Single edits to a minibinder against a bacterial 4Fe-4S ferredoxin domain protein

The starting design, a 69-residue minibinder, lay with its first and third helices against a bacterial 4Fe-4S ferredoxin iron-sulfur binding domain-containing protein. All structures and outcomes were computed, and none was measured.

Target: MSKKRKLMKVYPIEDNCISCRYCEVACTMVHSETQDPIKACKLEGLLPRATVEVKGPVSLSLMCRHCKHPFCLDACISGAITQDESGKVILNEEKCVACWGCVLVCPFGAAHPHLERKHSFKCDICEGRGFPACVEACPNRALIYDFER

Starting binder: QQRRRRRILKRFLKQMINSLEDLINSSSNPEIKSIYSSSKTEAEKLFKEIRYSSNISSTEQKFIILILK

The predicted pose of the binder on its target:
Amino acid sequence: MSKKRKLMKVYPIEDNCISCRYCEVACTMVHSETQDPIKACKLEGLLPRATVEVKGPVSLSLMCRHCKHPFCLDACISGAITQDESGKVILNEEKCVACWGCVLVCPFGAAHPHLERKHSFKCDICEGRGFPACVEACPNRALIYDFER
Amino acid sequence: QQRRRRRILKRFLKQMINSLEDLINSSSNPEIKSIYSSSKTEAEKLFKEIRYSSNISSTEQKFIILILK
């Protein structure tokens, strides 16, 4: 079956998450010009694309799931959100017109508004890096990088 | 798992301390220098704490607060 090895994605394992938020720090850092966690936040004004959500004793890291049928693509009025042949959902920040439709419709809360930069942003599976920084930063195997089923 | 957790936190804190020193030295605003200096002092304290803490969860939370402000 040639379709078994399409897209590798990050999957959370909530039983293993210890809410340390290292994934948020790593995610912000690797998407920055400076490659430095404090300069990325303080000088570049970047925000994490992966975020830890806590409900009582349970926590997990949430990021874009690159859905097979993405609601964010359907809601996007400018064509900034597309889906490539592997199923990867791509947000072109330059085409975004800050309507926030994708933020409102994402069932995972994985699309975020950058109010200062006036565009949405989300996980891109660390495009160009080769391996997800959030997986590398997790100390307790609460994130895995694996093929879509 | 405890060793990997401490190693990652140490690496982040060391990078933060170096970056705060750069920010202090490059800023001309005394109020901003004071904020970065205070953050650097706290980061140095947290870096030392990693060695002796049996539960580093408190240290991690303080580290996250320093980054997010």

Helix 1 ran from target Pro139, past Tyr22 and Val25, to Ile38 and Leu43, while helix 3 met target Arg21, Tyr22, Val25 and Cys41. Each design made one edit to the binder and was compared with the running best, initially the starting design.

1. Glu60Val replaced a helix 3 glutamate that lay against target Tyr22 and hydrogen-bonded to it. The design was predicted to bind much more weakly, and it could not be placed reliably on the target. Valine is short, cannot make that bond and suits helices poorly, any of which may have mattered.

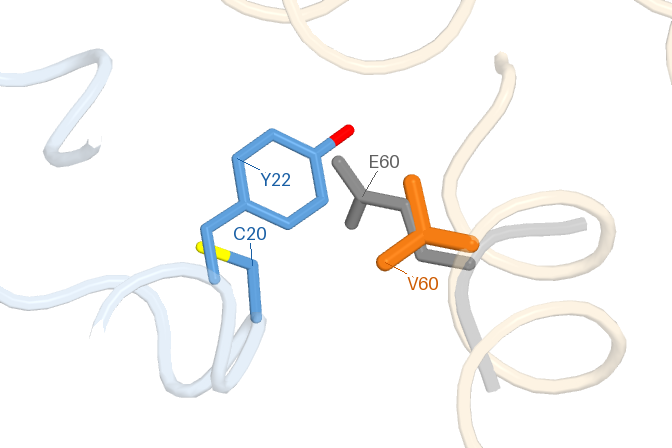
Glu60Val beside target Cys20 and Tyr22, with the old side chain gray, the new one orange and target residues blue. These views use one predicted model apiece and draw its polar contacts as dashes; the text goes by what most predictions agree on, which may be fewer bonds.

2. Gln15Val changed a helix 1 residue that touched target Pro37 and hydrogen-bonded to the backbone of target Gln35. Predicted binding was weaker. Valine still met Pro37, but the bond was gone, and binder Arg5 no longer packed against target Tyr22. A polar side chain probably suited this spot better.

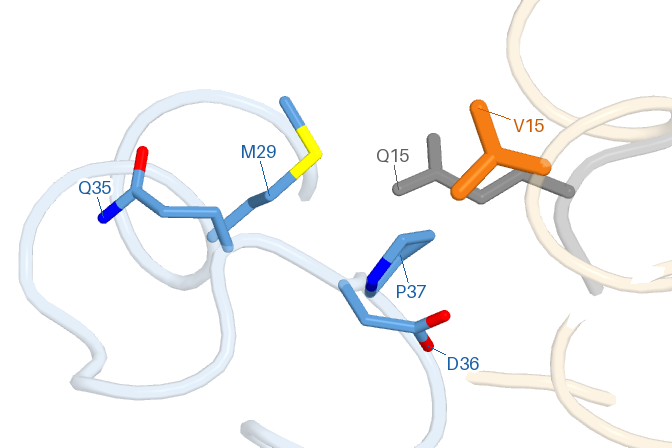
Gln15Val with target Gln35, Asp36 and Pro37.

3. Met16Tyr exchanged the helix 1 methionine resting on target Ile38. Much weaker binding was predicted, with no dependable arrangement of the complex. A rigid ring may not have fitted where the flexible methionine did.

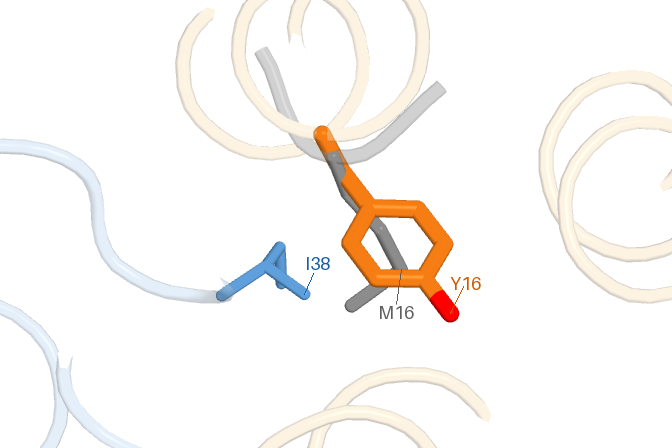
Met16Tyr next to target Ile38.

4. Arg4Ala shortened a helix 1 side chain that touched target Pro139 and hydrogen-bonded to the backbone of target Glu136 and Cys138. This design was predicted to bind more weakly. Alanine kept only the proline contact, and binder Arg5 lost its packing on target Tyr22. The arginine's reach to the backbone likely anchored this end of the helix.

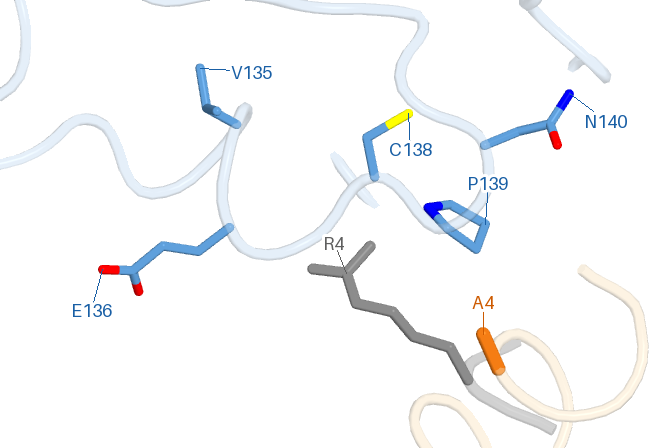
Arg4Ala with target Glu136, Cys138 and Pro139.

5. Leu23Tyr altered the helix 1 residue lying on target Leu43. The model predicted much weaker binding. Tyrosine touched target Lys39 as well as Leu43, and binder Met16 and Ser19 gained contacts, but binder Arg5 parted from target Tyr22 and binder Gln15 from target Pro37. The larger ring appeared to shift the helix at the expense of its other end.

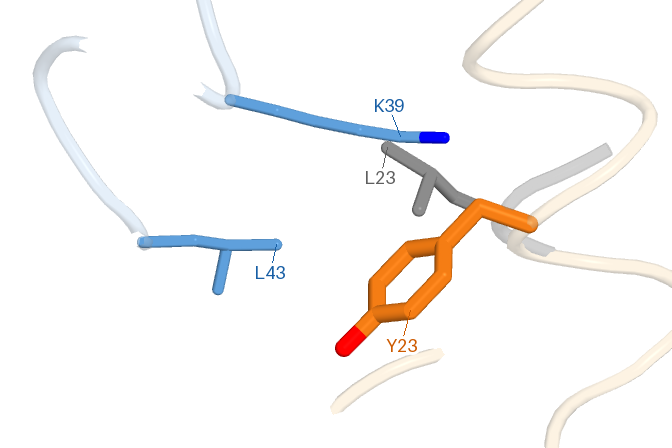
Leu23Tyr with target Lys39 and Leu43, the old binder laid onto the new pose.

6. Met16Trp returned to the methionine on target Ile38. The design was predicted to bind far more weakly and had no trustworthy pose. Together with the tyrosine result, this suggested too little room for an aromatic side chain.

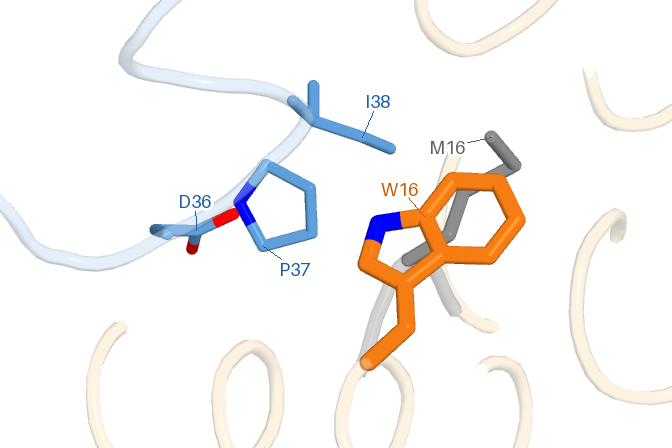
Met16Trp near target Asp36, Pro37 and Ile38.

7. Glu60Gln swapped the acid hydrogen-bonded to target Tyr22 for its amide. Binding was predicted to be weaker. Glutamine touched target Cys20 and Tyr22 but made no hydrogen bond. Its loss was smaller than valine's, suggesting that length helped and that the carboxylate, a better acceptor, helped further.

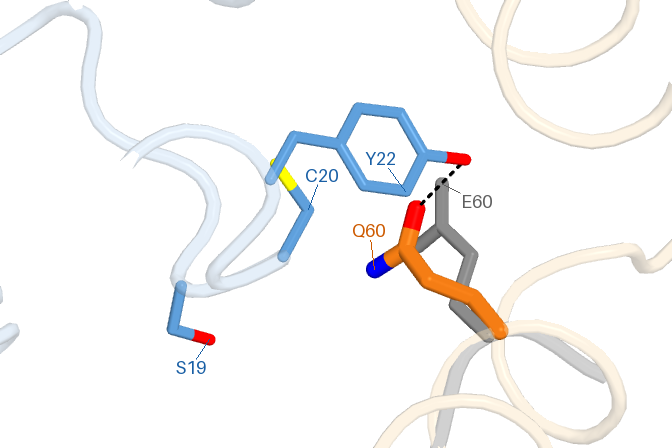
Glu60Gln with target Ser19, Cys20 and Tyr22.

8. Lys69Ile changed the binder's last residue, which only grazed target Lys42. Predicted binding became much weaker, and the binder's position was uncertain. So marginal a contact did not explain the result.

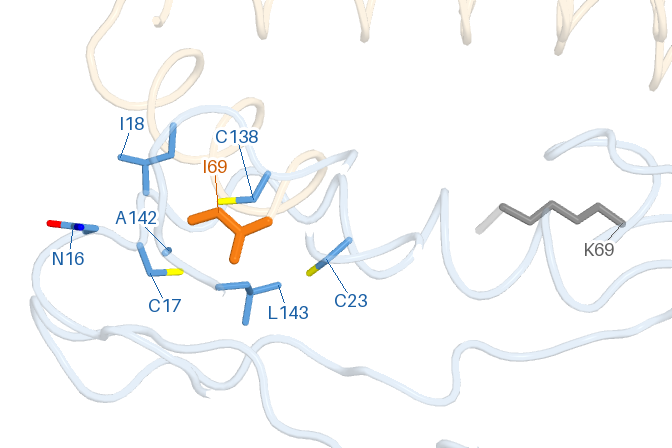
Lys69Ile with target Asn16, Cys17, Ile18 and Cys138, the variant laid onto the earlier design's pose.

9. Ile8Phe enlarged a helix 1 residue nestled among target Tyr22, Ala137 and Pro139. This design was predicted to bind much more weakly, and no convincing complex emerged. The ring was probably too bulky for that niche.

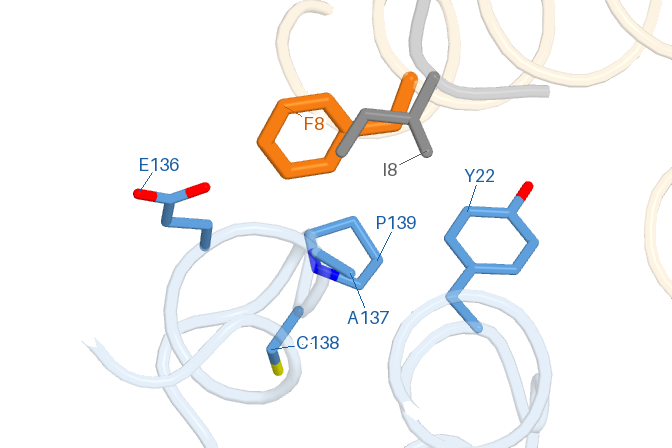
Ile8Phe with target Tyr22, Ala137 and Pro139.

10. Leu68Arg replaced a helix 3 leucine that only brushed target Arg21. The design was predicted to bind much more tightly and became the running best. Arginine formed a salt bridge with target Glu24, the likely source of the gain despite the like charge of Arg21 nearby. Binder Leu23 and Tyr36 now met target Lys42, and binder Glu60 met target Cys20, although binder Gln15 lost its hydrogen bond.

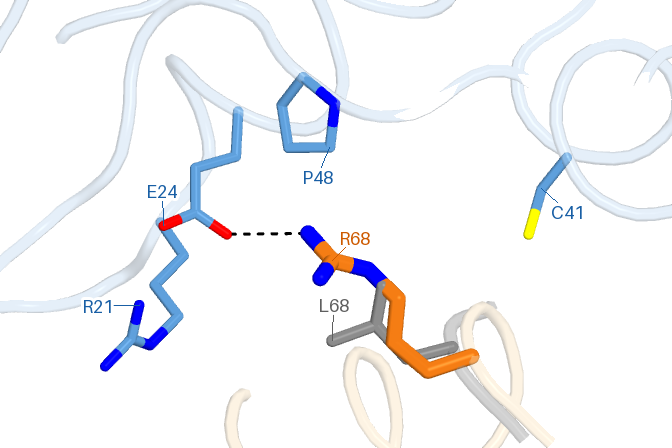
Leu68Arg with target Arg21, Glu24, Cys41 and Pro48.

11. Ile67Leu reshaped a helix 3 residue that, in the running best, touched target Val25 and Ile38. Tighter binding was predicted, and the edit was carried forward alongside Arg68. Leucine kept those contacts and added target Cys41, while binder Leu20 left target Ile38 and binder Phe63 left target Val25. Branching farther from the backbone probably fitted this hydrophobic patch better.

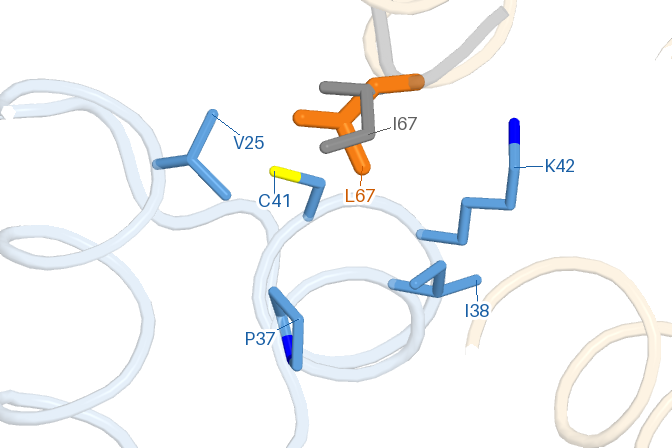
Ile67Leu with target Val25, Ile38 and Cys41.

12. Lys69Glu reversed the charge of the terminal residue at the fringe of target Lys42. Predicted binding was essentially unchanged, and the edit was not kept. Glutamate stayed just as peripheral, forming no salt bridge. Either charge seemed acceptable here, whereas isoleucine had fared poorly in the starting design.

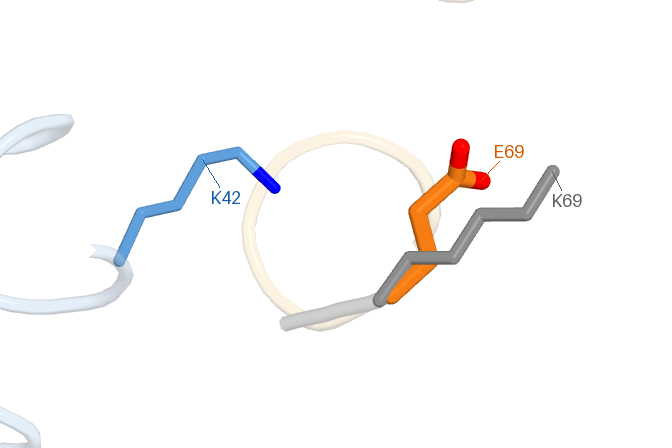
Lys69Glu near target Lys42.

13. Arg5Lys altered a helix 1 residue that lay against target Ile18, Tyr22 and Pro139, with a backbone hydrogen bond to Tyr22. The design was predicted to bind much more weakly. Lysine retained all of this, and binder Gln1 gained target Asn140, but binder Arg4 lost its bond to the backbone of target Glu136. These small shifts hardly explained the drop, though positive charge alone was apparently insufficient.

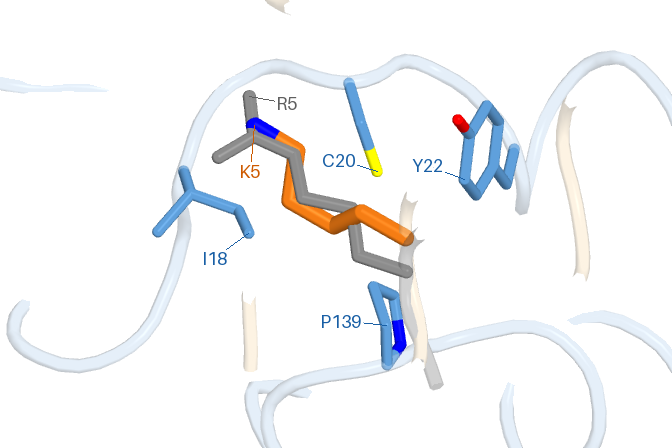
Arg5Lys with target Ile18, Tyr22 and Pro139.

14. Arg5Trp put an indole in place of the same arginine, amid target Ile18, Tyr22 and Pro139. The prediction was for weaker binding. Tryptophan traded Pro139 for target Cys20 and added a hydrogen bond to Tyr22, but binder Leu9 lost contact with that tyrosine and binder Glu60 lost its bond to it. A flat group may have mimicked arginine better than lysine did, while disturbing its neighbours.

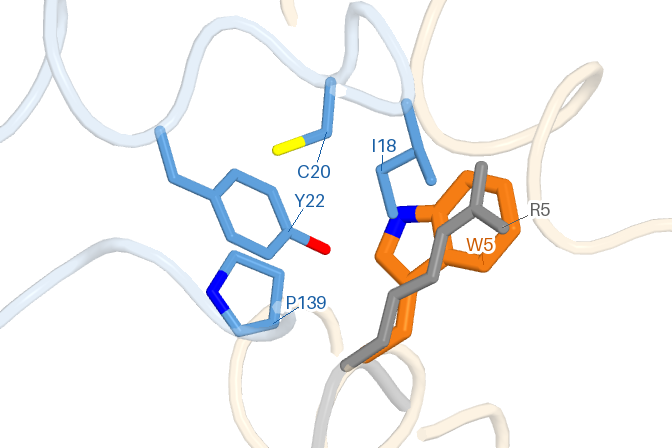
Arg5Trp with target Ile18, Cys20, Tyr22 and Pro139.

15. Phe12Tyr added a hydroxyl to the helix 1 ring lying on target Tyr22 and Val25. The design was predicted to bind about as tightly as the running best, which was retained. Tyrosine also reached target Pro37 but made no hydrogen bond, so the shared ring probably did the work.

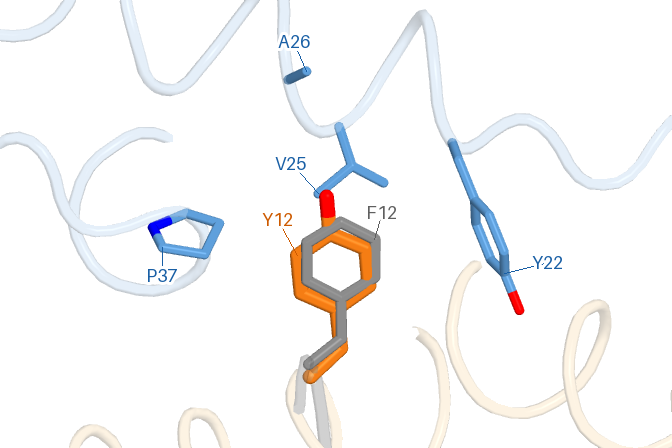
Phe12Tyr with target Tyr22, Val25 and Pro37.

16. Asn29Asp changed a binder loop residue with no consistent target contact. Predicted binding hardly moved, and the edit was set aside. Aspartate also stayed clear of the target, presumably leaving its charge without a partner.

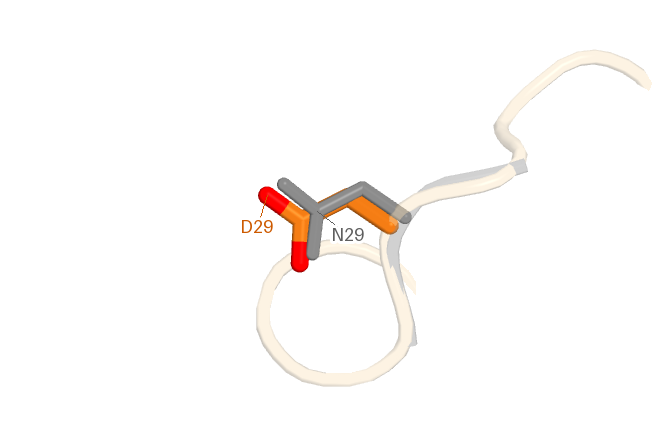
Asn29Asp, with no target residue near enough to be drawn.

17. Leu67Tyr enlarged the residue seated on target Val25, Ile38 and Cys41. Binding was predicted to be much weaker. Tyrosine kept those contacts, touched target Pro37 and hydrogen-bonded to its backbone. Binder Leu20 and Phe63 regained their earlier partners, but Leu20 and binder Leu66 lost their hold on target Lys42, and binder Glu60 left target Cys20. The ring likely wedged helix 3 away from its favored position.

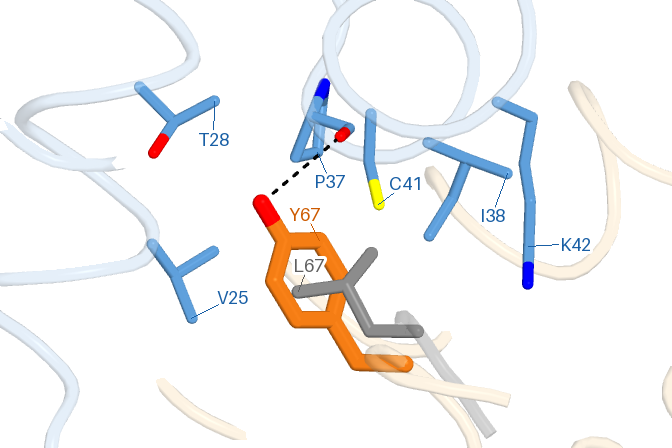
Leu67Tyr with target Val25, Pro37, Ile38, Cys41 and Lys42.

18. Ile56His replaced a helix 3 residue that skimmed target Tyr22. Predicted binding was about the same, and the edit was not adopted. Histidine made no lasting target contact, and packing around target Val25 and Ile38 was reshuffled. The position probably contributed little.

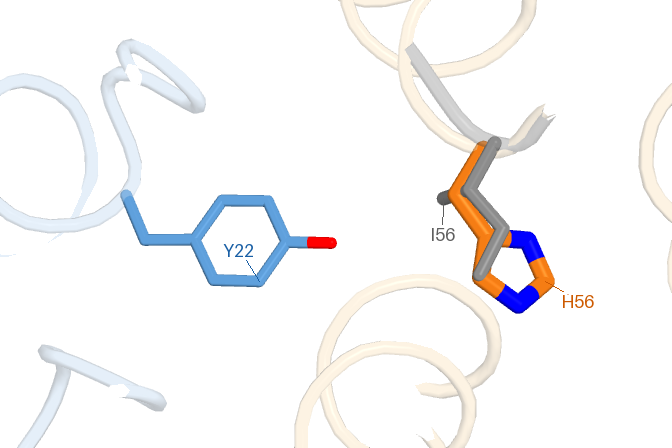
Ile56His near target Tyr22.

The best design overall was design 11, carrying Leu68Arg and Ile67Leu. It had a confidently modelled interface and was predicted to bind much more tightly than the starting design.

Final binder: QQRRRRRILKRFLKQMINSLEDLINSSSNPEIKSIYSSSKTEAEKLFKEIRYSSNISSTEQKFIILLRK

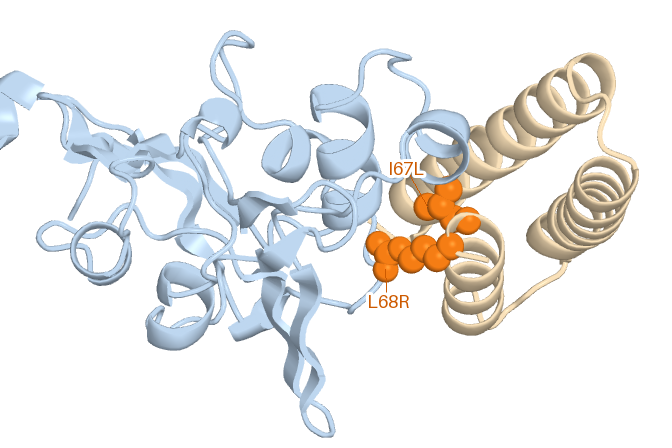
The final complex, with the target pale blue, the binder pale orange and the changed side chains, Leu67 and Arg68, as orange spheres.

The predictions favored a binder that surrounded target Tyr22, with arginine at position 5, an aromatic ring at 12 and glutamate at 60 to accept a hydrogen bond. They favored arginine at 4 to reach the backbone of target Glu136 and Cys138, and glutamine over valine at 15. On helix 3, they preferred leucine at 67 for the patch of target Val25, Ile38 and Cys41, and arginine at 68 to pair with target Glu24. Binder Ser19 and Asp22 made polar contacts with target Asp36 and Lys39, respectively, but were never varied.

Binder positions 8, 16, 23 and 67 did best with non-aromatic hydrophobic side chains, and every ring tried there was predicted to weaken binding greatly, even where it added contacts. The predictions also argued against lysine or tryptophan at 5, removing the acid at 60, and isoleucine at 69, while tolerating the polar edits tried at the peripheral positions 29, 56 and 69.